The binder covers a largely helical surface of a KilA-N domain-containing protein, where exposed tyrosines lie among lysines, arginines and small polar side chains.

Target sequence: MVKINANGKEISLLANNTDYVSLTDIAKYRNPDAPADIIKNWMRSRNTIEFLGAWEKINNENFKLVEFDQFRSEAGLNGFVLSPQKWIKSTNAIGITSQSGRYGGTFAHSDIAFEFASWLSPEFKLYIIQDYQRLKQEEAHKEQIEWKVNRYLTKANYTLQTDAIKENIVPTLQPSQISYAYASEADVINVALFGMTAKNYKKAYPTKEGNQRDNASIEQLLVLNNLQGLNAEMIKQGLSQSNRLTELNRIAKEQLEVLYRNNQKALENLKRLNDK

Starting minibinder sequence: MTEEQKEELLELVQDALDEFLDVQADDDSEGNVFSANDDAAGLAEEFLEENDIEDADEWLAVLYPDGDTVIFALVNEEGAEVIARIKIKDFLQ

All structures and outcomes described here were predicted computationally, and none was confirmed by experiment. Each variant was compared with the reference, the best design up to that point. Residues numbered up to 93 belong to the binder, and all those with higher numbers belong to the target.

## Variant 1

F20L+V75A came out far ahead in the prediction and became the reference. Both smaller side chains kept their partners, Leu20 against Tyr158 and Ala75 against Ser179 and Tyr180. Tyr158 also lost a hydrogen bond to the Leu63 backbone and gained contact with Pro65, suggesting that the binder had settled differently.

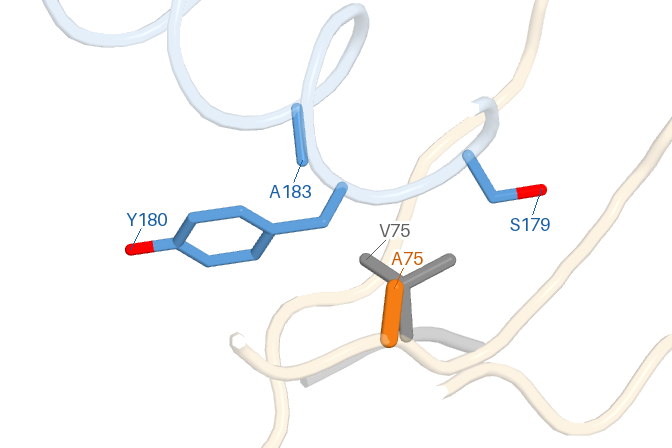
V75A is shown with the old side chain in gray, the new one in orange and target Ser179, Tyr180 and Ala183 in blue. Only one of the repeated predictions is pictured each time, with dashes for its possible hydrogen bonds; a bond that most other predictions lack is treated as absent in the text.

## Variant 2

L20F+E45A+A80D was computed to be favorable and was carried forward. Phe20 still met Tyr158, while Ala45 gave up the glutamate's salt bridges to Lys199 and Lys203. On the third strand, Asp80 formed hydrogen bonds with Ser179 and, backbone to backbone, Ser176, which alanine had only grazed. These may have outweighed the lost charge pairs.

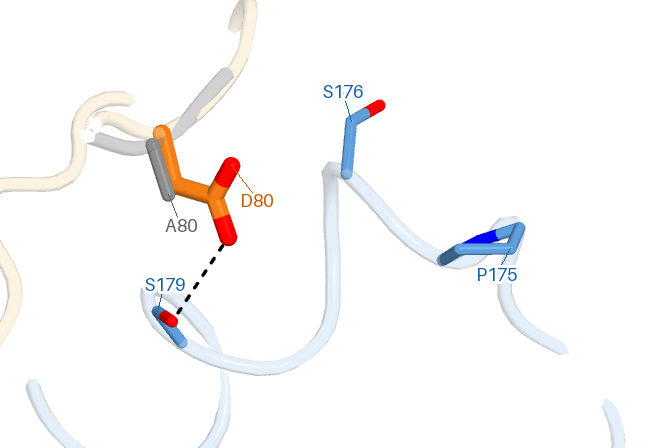
A80D beside target Pro175, Ser176 and Ser179.

## Variant 3

F20L+A56G+E77D was predicted to be neutral, so the reference stood. Leu20 and Asp77 retained contact with Tyr158 and Tyr180, respectively, and loop position 56 remained at the fringe of Lys199.

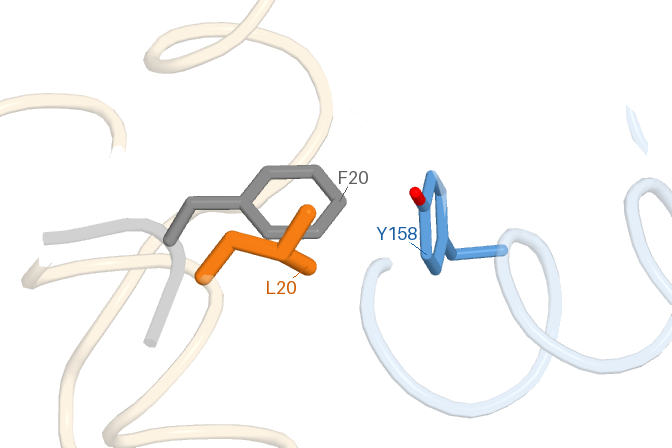
F20L beside target Tyr158.

## Variant 4

D39A+A73Y was computed to be strongly unfavorable, and the binder could not be placed reliably. Alanine removed the group that had hydrogen-bonded to Asn211, while tyrosine may have crowded the second strand near Ser179. Either substitution could have been responsible.

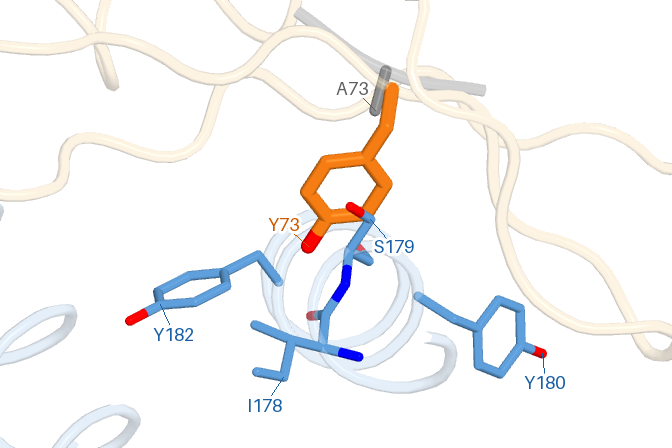
A73Y, laid onto the reference pose, near target Ser179, Tyr180 and Tyr182.

## Variant 5

Q24R+V62W came out far behind in the prediction. Arg24 found no stable partner where glutamine had skimmed Tyr158. On the first strand, Trp62 kept Tyr182 and Ala183 but traded Ser179 for Ala186, perhaps because the indole was too large for the space valine had occupied.

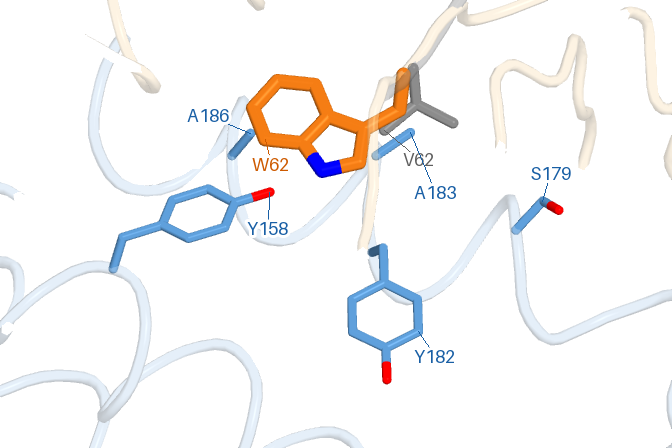
V62W among target Ser179, Tyr182, Ala183 and Ala186.

## Variant 6

V23E+Y64I was expected to reduce affinity. Despite its complementary charge, Glu23 hardly reached Lys155, against which valine had rested. Ile64 lost the tyrosine's hydrogen bond to Ser179 and its contact with Ile178, so both sites appeared to fit more loosely.

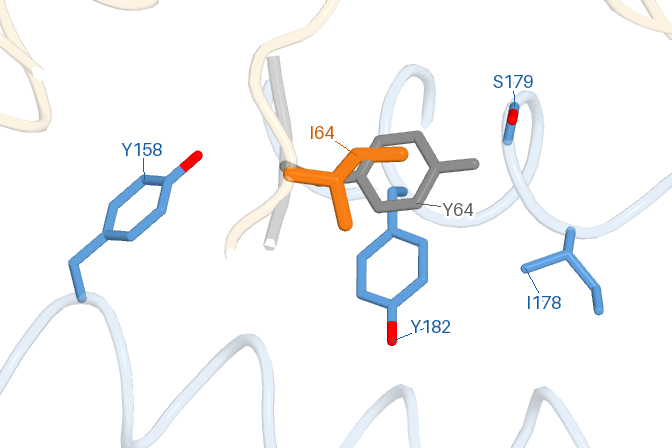
Y64I beside target Ile178, Ser179 and Tyr182.

## Variant 7

D38L+N76S was computed to be unfavorable. Asp38, on the second helix, had made a hydrogen bond to Asn190 and a salt bridge to Arg213. Leucine occupied the same site but could supply neither, and nearby Phe34 shifted away from Tyr158. Position 76 stayed peripheral to Tyr180.

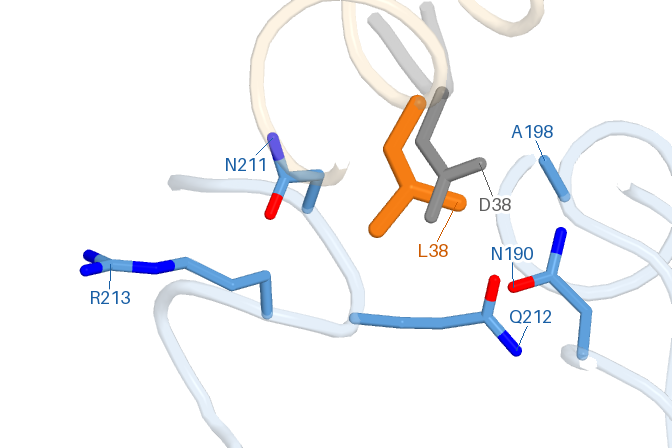
D38L among target Asn190, Ala198, Asn211 and Arg213.

## Variant 8

D27W+D38Y fell behind in the prediction. Trp27 lay against Tyr152 and Lys155, and Tyr38 reached Tyr201, but the aspartates' salt bridges to Lys155 and Arg213 were gone. Added aromatic surface apparently did not compensate for the lost polar interactions.

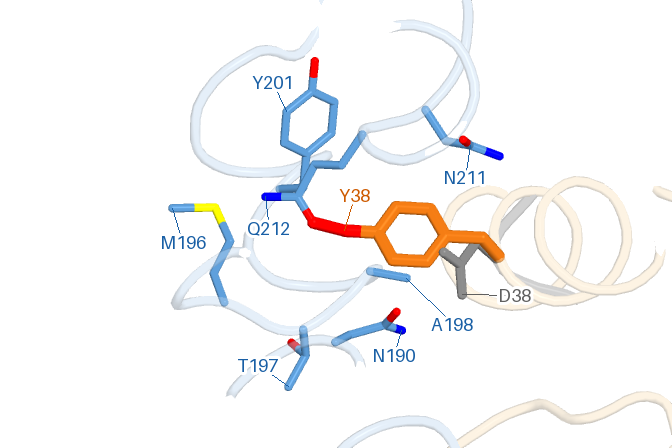
D38Y among target Asn190, Ala198, Tyr201 and Asn211.

## Variant 9

F20L+V33P was expected to enhance affinity and became the new reference. Both positions touched Tyr158 before and after, so the contacts did not explain the gain. Proline may have steadied the beginning of the second helix, although its effect was not isolated.

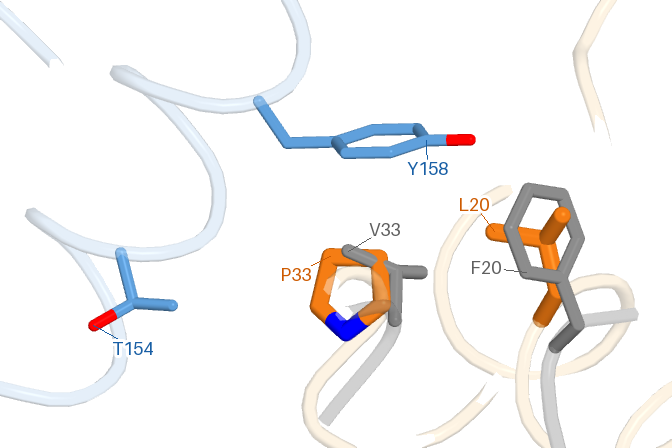
V33P and F20L beside target Thr154 and Tyr158.

## Variant 10

D38F+D80E came out behind in the prediction. Glu80 preserved hydrogen bonding to Ser179. Phe38 reached Phe194 and Tyr201 but forfeited the polar bonds to Asn190 and Arg213, again consistent with a preference for aspartate. The salt bridge between Glu30 and Arg151 also disappeared.

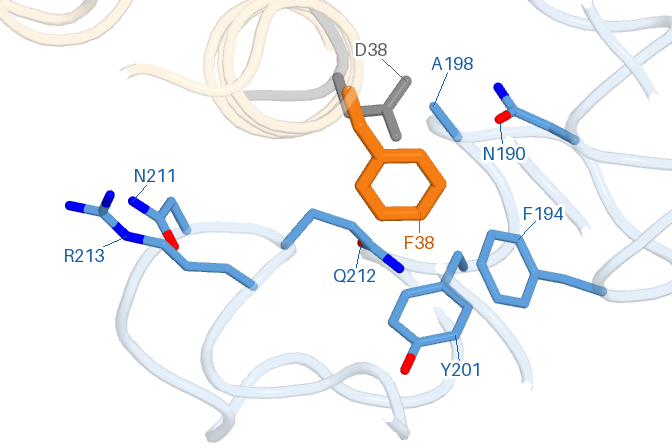
D38F among target Asn190, Phe194, Tyr201 and Arg213.

## Variant 11

A45V+Y64S was computed to be strongly unfavorable and yielded no dependable binding geometry. Serine was probably too short to replace the tyrosine ring across Ile178, Ser179 and Tyr182. Valine, at a position that had touched Lys199, also generally suits a helix less well than alanine.

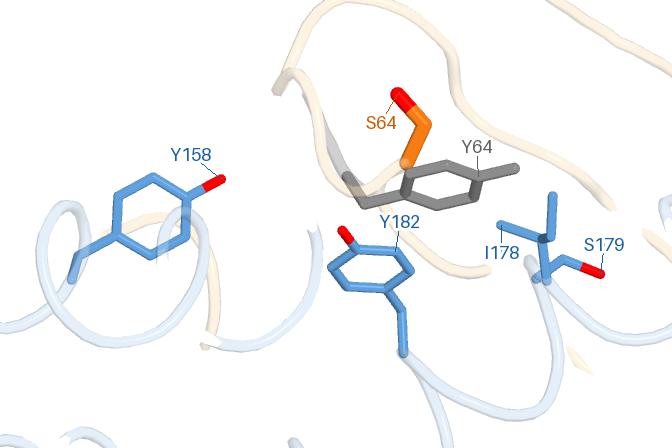
Y64S near target Ile178, Ser179 and Tyr182.

## Variant 12

L63P+G67K+E77A fell far behind in the prediction, leaving the binder's placement uncertain. Proline lacks a backbone amide hydrogen and may have disrupted the first strand. Lys67 also introduced a positive charge near Lys166, and Ala77 shortened a side chain that had rested on Tyr180.

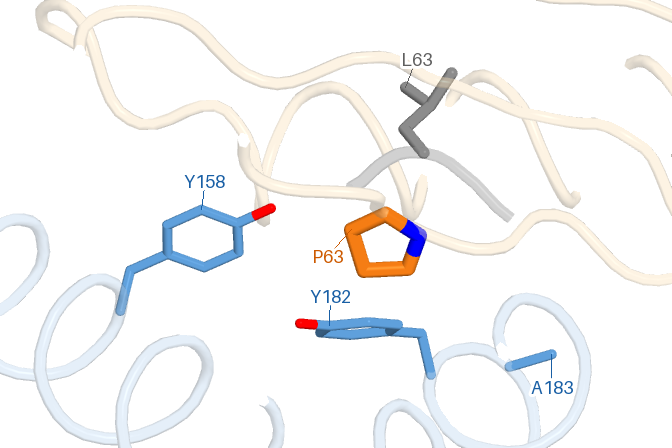
L63P, laid onto the reference pose, near target Tyr158, Tyr182 and Ala183.

## Variant 13

D39Y+P65K was expected to reduce affinity sharply. Tyr39 lost the aspartate's hydrogen bond to Asn211, and Lys65 only brushed Tyr158 and Tyr182, whereas proline had fitted against Tyr158 and Thr162. Any relief of the repulsion between Asp39 and Asp214 seemed insufficient to offset these losses.

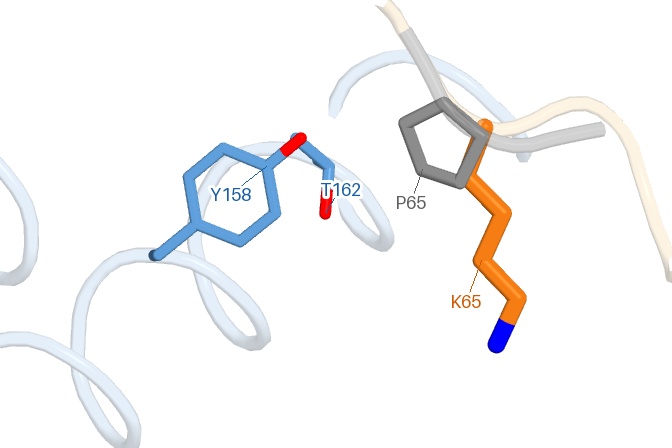
P65K beside target Tyr158 and Thr162.

## Variant 14

P33Q+F34Q was computed to be unfavorable. Gln33 still met Tyr158, but Gln34 kept only Arg213 from a patch that had included Thr154, Asn157, Tyr158 and Gln228. The cost could have come from this reduced coverage, the loss of proline's rigidity, or both.

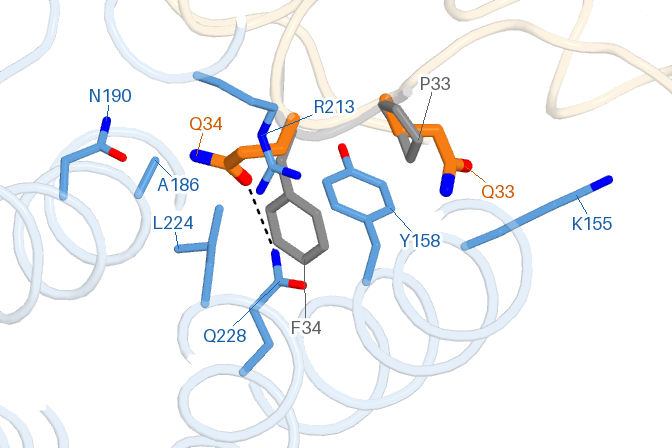
F34Q and P33Q near target Tyr158, Arg213 and Gln228.

## Variant 15

S29A+D80V+K89E came out about level in the prediction and was not retained. The backbone hydrogen bond at position 29 moved from Arg151 to Lys155, and position 89 still lacked a lasting contact. Val80 touched Ser179 without hydrogen-bonding to it, suggesting that this bond was dispensable here.

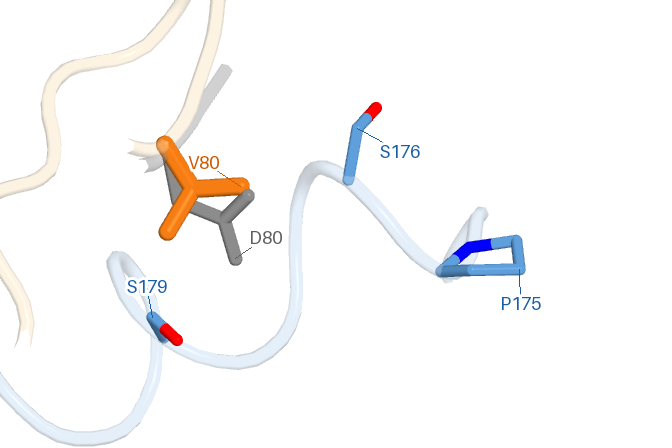
D80V beside target Pro175, Ser176 and Ser179.

## Variant 16

F34S+E77Q left predicted affinity essentially unchanged, and the reference was kept. Ser34 covered less surface than phenylalanine but formed hydrogen bonds with Arg213 and Gln228, while Gln77 added one to its existing partner, Tyr180. These polar gains may have balanced the loss of the ring.

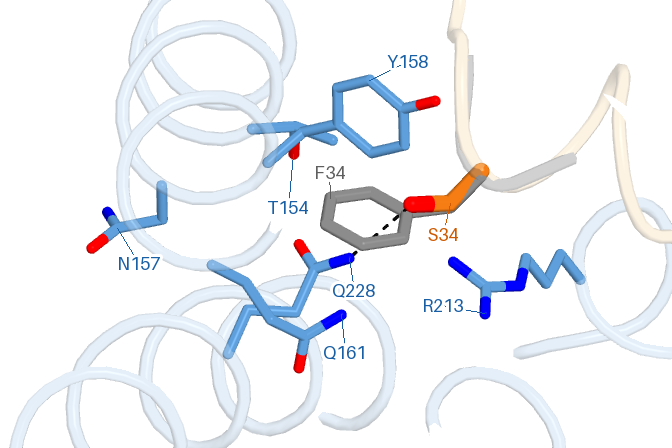
F34S among target Thr154, Tyr158, Arg213 and Gln228.

## The resulting design and the target's preferences

The best design was variant 9, which carried F20L+V33P+E45A+V75A+A80D relative to the starting design and came out far ahead of it in the prediction.

Final sequence: MTEEQKEELLELVQDALDELLDVQADDDSEGNPFSANDDAAGLAAEFLEENDIEDADEWLAVLYPDGDTVIFALANEEGDEVIARIKIKDFLQ

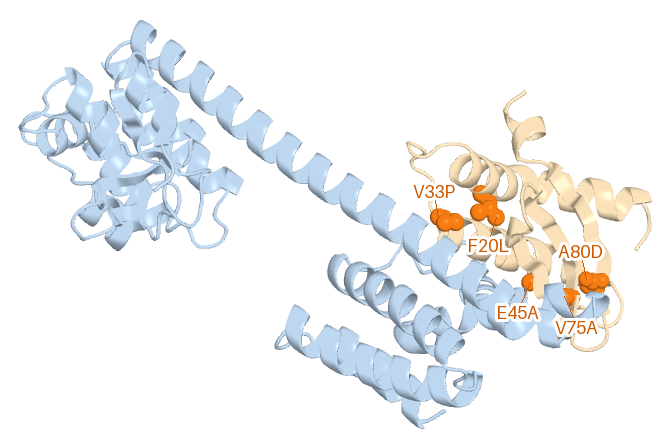
The final complex, with the target in pale blue, the binder in pale orange and side chains that differ from the start as orange spheres.

Because substitutions were always combined, preferences at single positions remain inferences. Along the target's Ser179 to Ala183 stretch, the predictions favored compact side chains at binder positions 62 and 75, with a tyrosine at 64 providing both a ring and a hydrogen bond. Around Tyr158 they favored a nonpolar set comprising Pro33, Pro65 and either leucine or phenylalanine at 20. The polar site formed by Asn190, Asn211 and Arg213 was best served by aspartate at 38, and both variants that removed the hydrogen-bonding Asp39 fared poorly.

Other positions appeared more permissive. Position 34 accommodated phenylalanine or a hydrogen-bonding serine, position 77 glutamate, aspartate or glutamine, and position 80 aspartate or valine. The predictions disfavored combinations that put hydrophobic or aromatic residues at 38, large rings at 62 or 73, smaller side chains at 64, lysine at 65, or proline at strand position 63.